Substitutions in an antibody Fv directed at a bacterial glutaredoxin

A phenylalanine in the Cys-Pro-Phe-Cys motif of the target, a bacterial glutaredoxin, marked the site studied here. Around it lay a tryptophan-bearing loop, an arginine-rich loop and an acidic helix.

Target sequence: MAANIEIYTWSTCPFCIRAKALLDKKQAEYQEYTIDGDDVEREKMAKRANGRRSLPQIFIKDQHIGGCDDLYELEDQGKLDQLLEV

Starting Fv: VH: QVQLQQWGAGLLKPSETLSLTCAVYGGSLSRNRWSWIRQPPGKGLEWIGEISHSGRTTYNPSLKSRVTMSVDTSKNQFSLKVSSVTAADTAVYFCARRDEFLHGFDVWGKGTTVTVSS VL: QSVLTQPPSASGTPGQRVSISCSGSSSINDKGWVWWYQQLPGTAPKLLIFANDKRPSGVPDRFSGSKSGTSASLAISGLRSEDEADYYCAALDSDFTHWVFGTGTKVTVL

The two are predicted to dock like this:
Amino acid sequence: MAANIEIYTWSTCPFCIRAKALLDKKQAEYQEYTIDGDDVEREKMAKRANGRRSLPQIFIKDQHIGGCDDLYELEDQGKLDQLLEV
Amino acid sequence: QVQLQQWGAGLLKPSETLSLTCAVYGGSLSRNRWSWIRQPPGKGLEWIGEISHSGRTTYNPSLKSRVTMSVDTSKNQFSLKVSSVTAADTAVYFCARRDEFLHGFDVWGKGTTVTVSS
Amino acid sequence: QSVLTQPPSASGTPGQRVSISCSGSSSINDKGWVWWYQQLPGTAPKLLIFANDKRPSGVPDRFSGSKSGTSASLAISGLRSEDEADYYCAALDSDFTHWVFGTGTKVTVL
Repeated sequence: MAANIEIYTWSTCPFCIRAKALLDKKQAEYQEYTIDGDDVEREKMAKRANGRRSLPQIFIKDQHIGGCDDLYELEDQGKLDQLLEV
Repeated sequence: QVQLQQWGAGLLKPSETLSLTCAVYGGSLSRNRWSWIRQPPGKGLEWIGEISHSGRTTYNPSLKSRVTMSVDTSKNQFSLKVSSVTAADTAVYFCARRDEFLHGFDVWGKGTTVTVSS
Repeated sequence: QSVLTQPPSASGTPGQRVSISCSGSSSINDKGWVWWYQQLPGTAPKLLIFANDKRPSGVPDRFSGSKSGTSASLAISGLRSEDEADYYCAALDSDFTHWVFGTGTKVTVL
């Protein structure tokens, strides 16, 4: 089984697009929740994201990774490929 | 409320290194990105680069070879160095916070005027 | 080599509506955001608009943003003398990594 990846997005947010581009480059499959204007879904996200309300928010194997900058920091550290493995 | 206070030498000779520091008050360096943006006299804004609290940097490609940013988390400060300055580096230099929600620059320092003699 | 082009100036009388364009095909497209900044004389810029058309807290609703295709616009309705300032759009480059500011527009209140 591939690692479970979830990403919360706003549809036109450039940092959401940039985060997805990295996951696509890794050939990772992810579940996207596009939540533009949905305050209920944003609150659900925030509860999982340690109170962070910014977009995107990324979860790998149910662990909160953070936003676009956090995802790219893991890649720069050489840690992202390991997280994407089952 | 987050406030930024910046300082550094304002008069340089060609080939010297510009060095500026920005202190963050009323918040920590975490969760946001921290930028330097400059404005030559009578001209527009130019983004120089940004740094995270862990020291990860992204630089304007046109300046990347001459720019170094750093962070000192113990002092809640971040800094800019620009090497090999010329008259083209004369500008007001601003430090700024890139907010994690707005993704834009929502808090700015007051600016430091840097003049490179010709 | 992204460039965000703005008109160098715009003007209006108090109470009028002034619009400022911002264009740049590689940075402004249907997938990106535009930010707008106001710079009063002798001061640092202030964020007016994010996400094309959204206002941060404290920005009056007479400032509005829009985006269509490769072009964006800031409108100032009910123009006031305190709106006399330079206005800059901003966007990320085509890979959404590096910031680009517009060329700037000086708004004069007549």

All structures and binding effects described here were computed, and none was measured. Binder residues carry the prefix H: (heavy chain) or L: (light chain), whereas target residues have none. Numbering is sequential along each chain and follows no antibody scheme. Each step modified the best design so far, called the incumbent.

Step 1 changed H:arginine 98 to valine in CDR-H3, where the arginine lay against Phe15 and formed a salt bridge with Asp69. Predicted binding was reduced, and the starting design stayed. Valine, probably too short to reach either partner, made no lasting contact, although H:Arg33 now met Phe15.

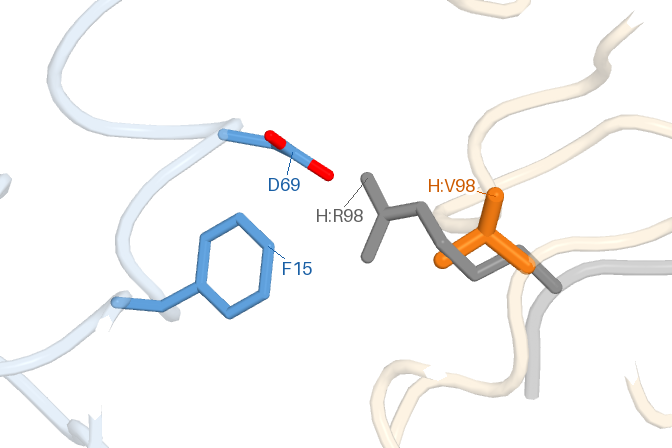
H:arginine 98 to valine near Phe15 and Asp69, with the old side chain gray, the new one orange and target residues blue. Each close-up shows one of several predicted models, with close polar atoms joined by dashes; the text follows the consensus of the predictions, so the two can differ.

Step 2 combined H:arginine 31 to glycine (CDR-H1) with L:tryptophan 33 to phenylalanine (CDR-L1). The arginine rested against the like-charged Arg52, while the tryptophan covered Trp10, Thr12, Cys13 and Pro14 and hydrogen-bonded to the Thr12 side chain and backbone. The pair was predicted to destabilize the complex and was dropped. Glycine only grazed Arg52, and phenylalanine retained just the packing against Thr12 and Pro14. Heavy-chain polar links to Leu55, Asp69 and Glu73 also vanished, so the cost may have been widely spread.

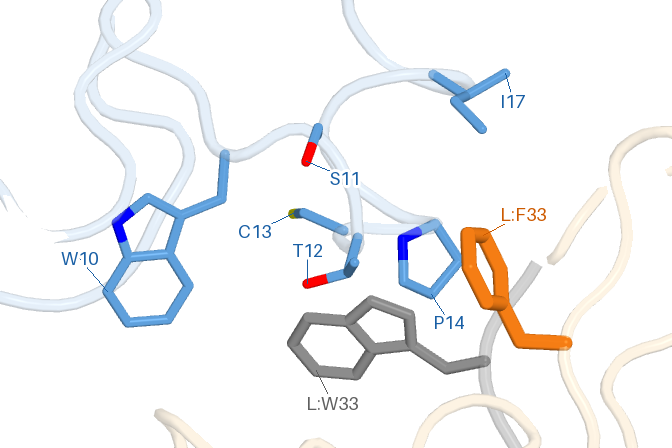
L:tryptophan 33 to phenylalanine beside Trp10, Thr12, Cys13 and Pro14.

Step 3 introduced H:arginine 31 to aspartate, next to Arg52, and H:phenylalanine 101 to isoleucine, where CDR-H3 leaned on Arg53 and Ser54. Predicted binding fell, and neither was kept. Aspartate paired with Arg52 and hydrogen-bonded to Ser54, and isoleucine reached Trp10. However, the Fv shifted, breaking the bonds from H:Ser54 to Glu73 and from H:Arg98 to Asp69, which may have outweighed those gains.

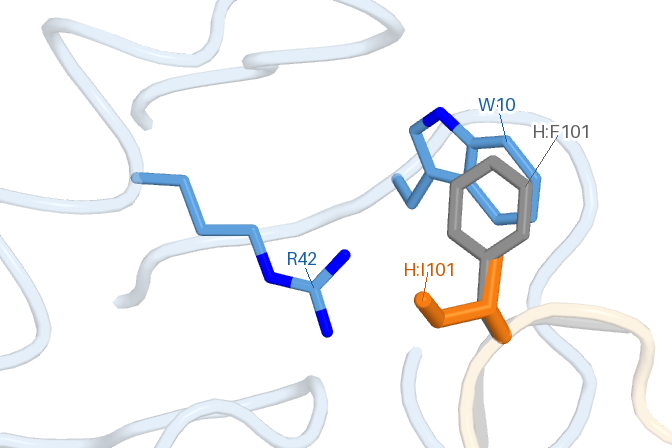
H:phenylalanine 101 to isoleucine near Trp10 and Arg42, with the old binder superimposed on the new pose.

Step 4 changed L:glycine 32 to histidine and L:tryptophan 33 to tyrosine. The glycine brushed Thr12, and the tryptophan lay along the Trp10 to Pro14 stretch. Predicted binding was greatly reduced, leaving the incumbent in place. The variant could not be positioned reliably, so crowding and loss of the indole remained only plausible causes.

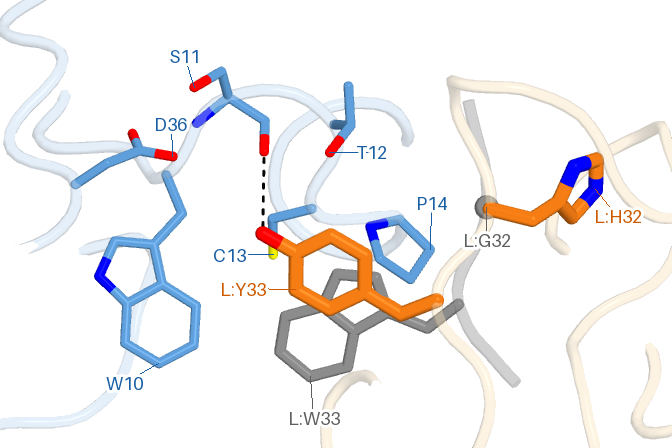
L:glycine 32 to histidine and L:tryptophan 33 to tyrosine near Trp10, Thr12 and Pro14.

Step 5 paired L:tryptophan 33 to histidine with L:phenylalanine 96 to tryptophan (CDR-L3). Both original rings touched Pro14, and the phenylalanine also met Ile17 and Arg18. The combination was predicted to destabilize the complex severely and was discarded. No dependable binding mode emerged, perhaps because shrinking one ring and enlarging the other spoiled the fit around the proline.

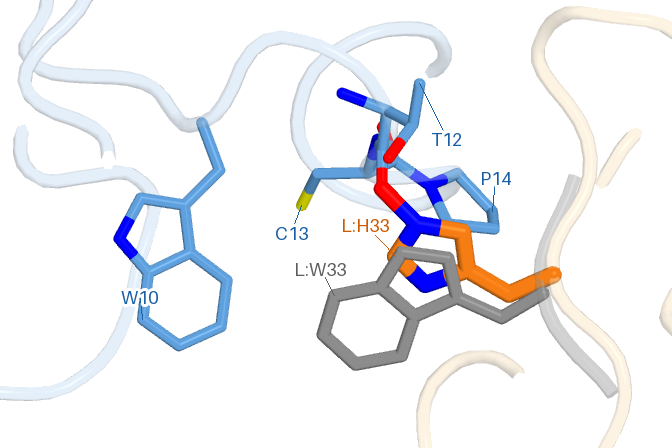
L:tryptophan 33 to histidine with Trp10, Thr12, Cys13 and Pro14.

Step 6 made two substitutions in CDR-H3, H:glutamate 100 to asparagine and H:phenylalanine 101 to arginine. The glutamate formed a salt bridge with Arg52, and the ring contacted Arg53 and Ser54. A large drop in predicted binding ruled the pair out. Both new residues merely skimmed the target. Removing an acid and adding a base probably suited this positively charged loop poorly.

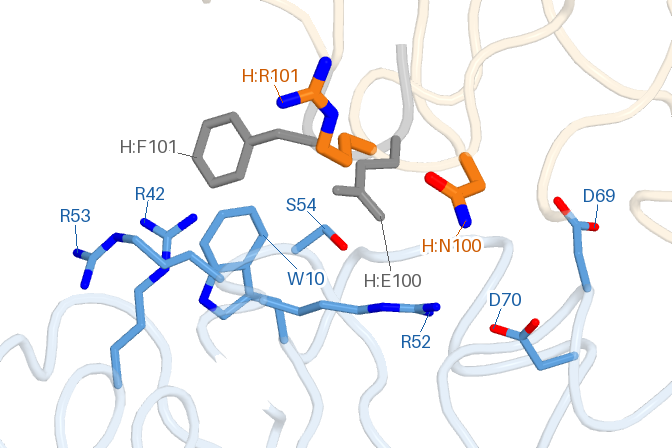
H:glutamate 100 to asparagine and H:phenylalanine 101 to arginine near Arg52, Arg53 and Ser54.

Step 7 tested L:tryptophan 33 to phenylalanine alone, replacing the ring hydrogen-bonded to Thr12. Predicted binding was reduced, so tryptophan stayed. Phenylalanine touched Thr12, Cys13, Pro14 and Ile17 but lost Trp10 and the hydrogen bonds, suggesting that the indole mattered for both its breadth and its NH donor.

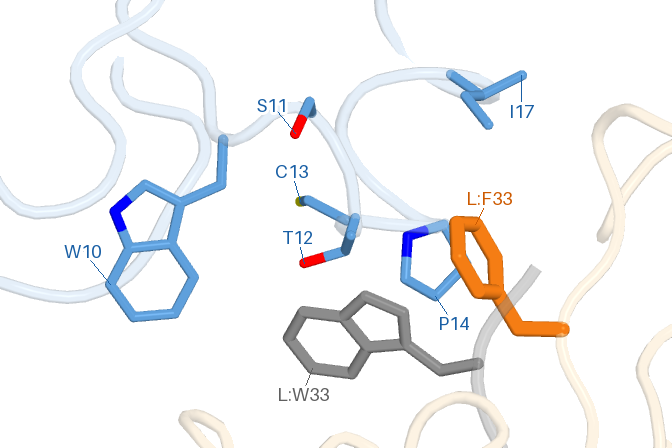
L:tryptophan 33 to phenylalanine among Trp10, Thr12, Pro14 and Ile17.

Step 8 joined H:arginine 98 to lysine with H:histidine 103 to tyrosine. Both CDR-H3 residues flanked Phe15, the arginine also pairing with Asp69 and the histidine bonding to the Leu55 backbone. The variant was predicted to form a less stable complex and was set aside. Tyrosine reproduced the histidine's contacts, but lysine left Phe15 and scarcely reached Asp69, and L:Trp33 lost a hydrogen bond to Thr12. Losing the flat guanidinium group may have contributed.

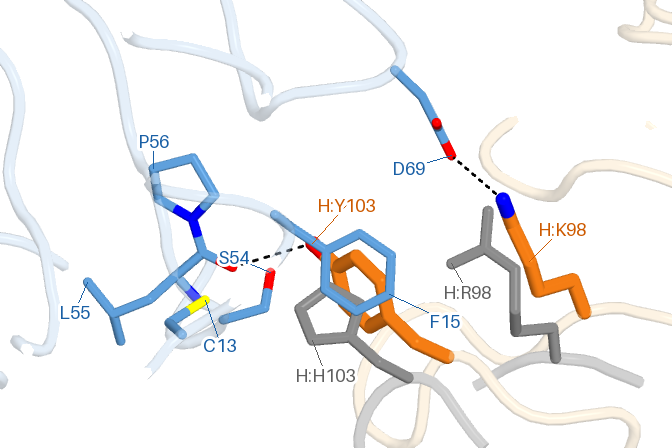
H:arginine 98 to lysine and H:histidine 103 to tyrosine around Phe15, Leu55 and Asp69.

Step 9 changed L:leucine 92 to glutamate, at a CDR-L3 position nestled against Pro14 and Phe15. Predicted binding was sharply reduced, and leucine was retained. The model gave no trustworthy placement, but burying a carboxylate against these nonpolar rings was probably costly.

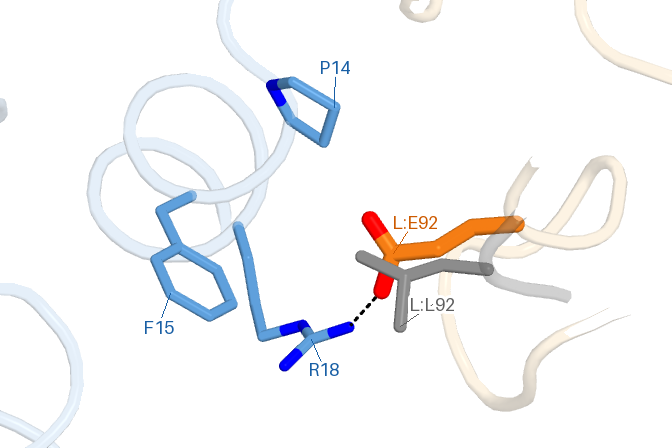
L:leucine 92 to glutamate near Pro14, Phe15 and Arg18.

Step 10 changed L:lysine 31 to asparagine, at a CDR-L1 position resting on Ile17. Predicted binding improved, and the variant became the incumbent. Asparagine touched the same residue, so its own contacts did not explain the gain. A shorter, neutral side chain may have sat more easily beside isoleucine.

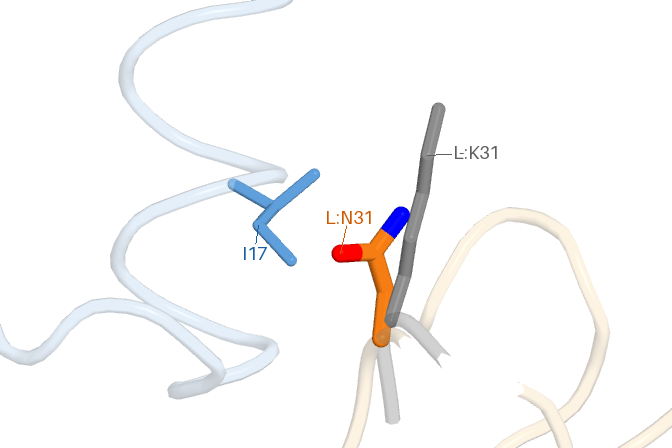
L:lysine 31 to asparagine beside Ile17.

Step 11 combined H:arginine 98 to serine with L:glycine 32 to isoleucine. The arginine engaged Phe15 and Asp69, and in this incumbent the glycine shared a main-chain hydrogen bond with Thr12. Together they were predicted to destabilize the complex greatly and were rejected. Neither newcomer held on to the target, and L:Asn31 parted from Ile17 while L:Thr97 lost its bond to Arg18. Serine likely lacked reach, and isoleucine may have disturbed the loop's approach.

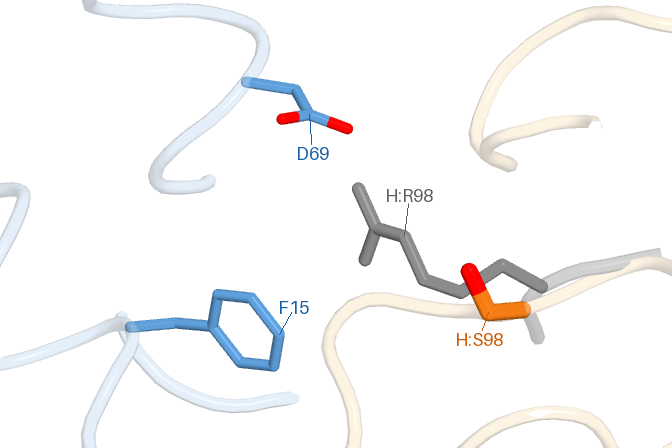
H:arginine 98 to serine with Phe15 and Asp69.

Step 12 introduced H:histidine 103 to tyrosine and L:phenylalanine 96 to tyrosine. The histidine contacted Phe15 and the Leu55 backbone, and the phenylalanine lay across Pro14, Ile17 and Arg18. Predicted binding fell steeply, and the incumbent stood. Both tyrosines preserved those interactions, so the contacts left the loss unexplained.

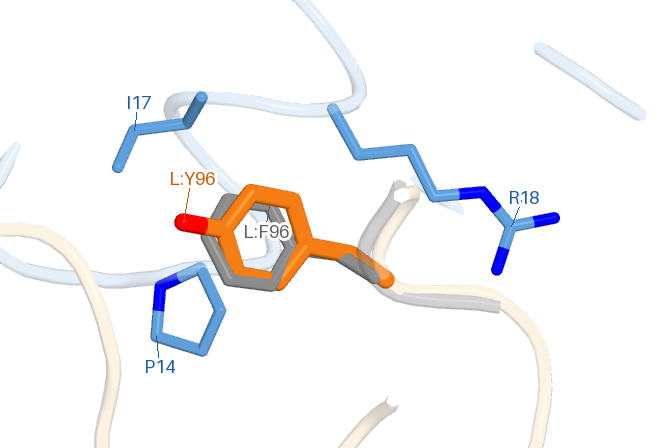
L:phenylalanine 96 to tyrosine against Pro14, Ile17 and Arg18.

Step 13 changed only L:glycine 32 to serine, at the backbone hydrogen bond to Thr12. The substitution was predicted to destabilize the complex and was not adopted. That bond disappeared, as did the one from L:Trp33 to the Thr12 side chain, and packing around Pro14 and Phe15 rearranged. Even a small side chain seemed to hinder the close approach that glycine allowed.

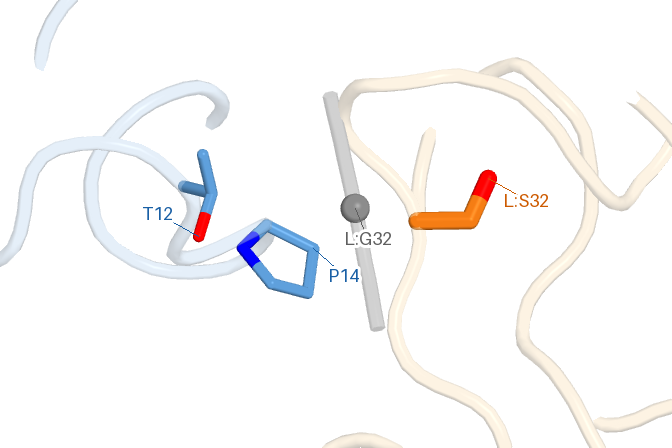
L:glycine 32 to serine near Thr12 and Pro14.

Step 14 altered CDR-H2 through H:serine 52 to lysine and H:arginine 56 to phenylalanine. The serine hardly reached Glu73, while the arginine lay against Glu73 and Asp76. The pair was predicted to stabilize the complex, and both were carried forward. Lysine formed salt bridges with Asp70 and Glu73, and phenylalanine covered Tyr72, Glu73 and Asp76. H:Arg33 gained a salt bridge to Asp70 as H:Arg98 lost its own to Asp69. Charge pairing and aromatic packing both plausibly suited this helix, but their shares were not separated.

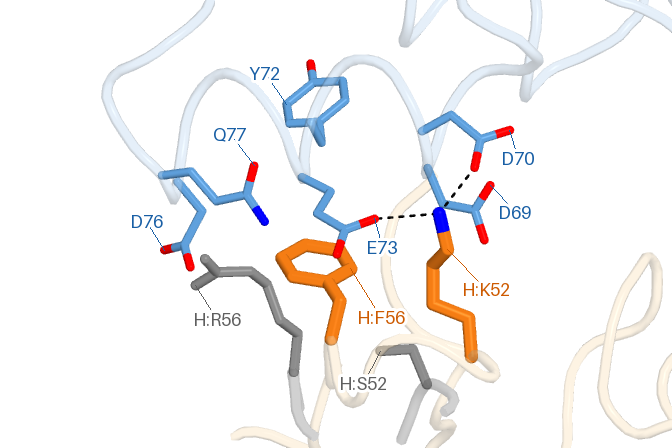
H:serine 52 to lysine and H:arginine 56 to phenylalanine along Asp70, Tyr72, Glu73 and Asp76.

Step 15 paired H:arginine 31 to asparagine with L:aspartate 30 to glycine. The arginine adjoined Arg52 and bonded to the Asn50 backbone, while the CDR-L1 aspartate grazed Thr12. Predicted binding was essentially unchanged, so the incumbent remained. Asparagine only brushed Arg52, glycine made no stable contact, and L:Asn31 left Ile17. Relief of charge repulsion may have offset the lost interactions.

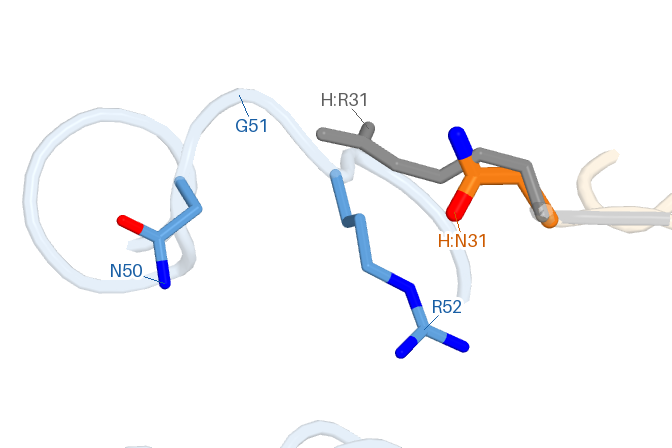
H:arginine 31 to asparagine beside Asn50, Gly51 and Arg52.

Step 16 combined H:arginine 33 to methionine (CDR-H1) with L:threonine 97 to asparagine (CDR-L3). The arginine formed salt bridges with Asp69 and Asp70 but sat near Arg52, and the threonine touched and hydrogen-bonded to Arg18. Predicted binding was improved, and both were kept. Methionine lay against Asp69, and asparagine maintained the Arg18 contacts. H:Lys52 now also paired with Asp69, which no longer sat close to H:Glu50. Reduced repulsion offered a possible explanation, although neither substitution was tested alone.

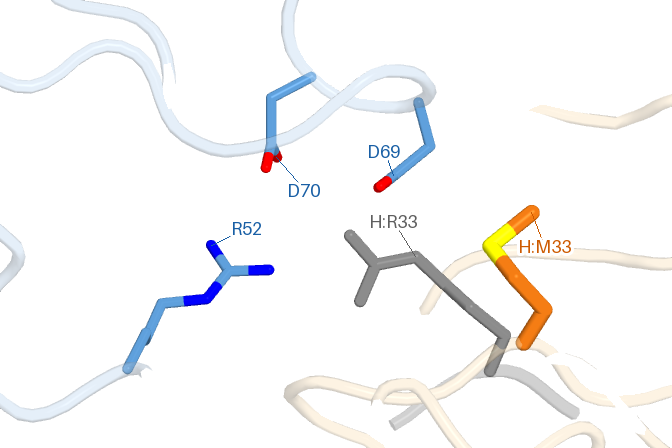
H:arginine 33 to methionine near Arg52, Asp69 and Asp70.

This variant was the best overall, carrying H:Met33, H:Lys52, H:Phe56, L:Asn31 and L:Asn97. Its predicted binding was greatly improved over the start, and its interface was modelled with confidence.

Final Fv: VH: QVQLQQWGAGLLKPSETLSLTCAVYGGSLSRNMWSWIRQPPGKGLEWIGEIKHSGFTTYNPSLKSRVTMSVDTSKNQFSLKVSSVTAADTAVYFCARRDEFLHGFDVWGKGTTVTVSS VL: QSVLTQPPSASGTPGQRVSISCSGSSSINDNGWVWWYQQLPGTAPKLLIFANDKRPSGVPDRFSGSKSGTSASLAISGLRSEDEADYYCAALDSDFNHWVFGTGTKVTVL

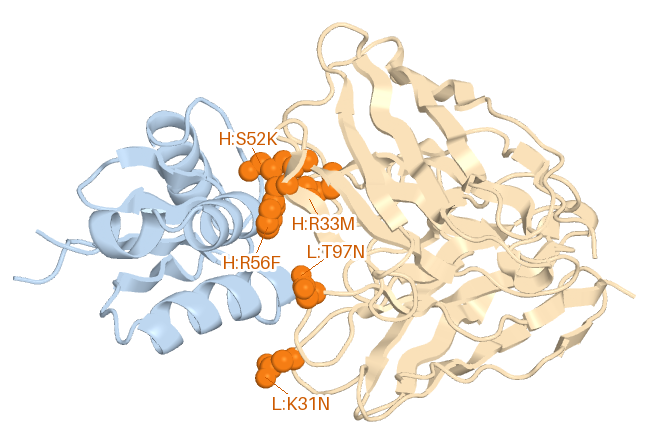
The whole final complex, with the target pale blue, the binder pale orange and side chains differing from the start as orange spheres.

The predictions favored a largely nonpolar enclosure for Pro14 and Phe15, built from L:Trp33, L:Leu92, L:Phe96, H:Arg98 and H:His103. Near Thr12 they preferred a hydrogen-bonding indole at L:33 and glycine at L:32, with asparagine over lysine at L:31 beside Ile17. The acidic helix was best matched by lysine at H:52 together with phenylalanine at H:56 and methionine at H:33. An acid at H:100 faced Arg52, an aromatic ring at H:101 met Trp10 and Arg42, and a small polar residue at L:97 bonded to Arg18. The predictions argued against an acid at L:92, a side chain at L:32, a smaller ring at L:33 or a shorter residue at H:98. Tyrosine at H:103, larger rings at L:96 and added positive charge facing the arginine-rich loop also appeared unfavorable, though these were tested only in combinations.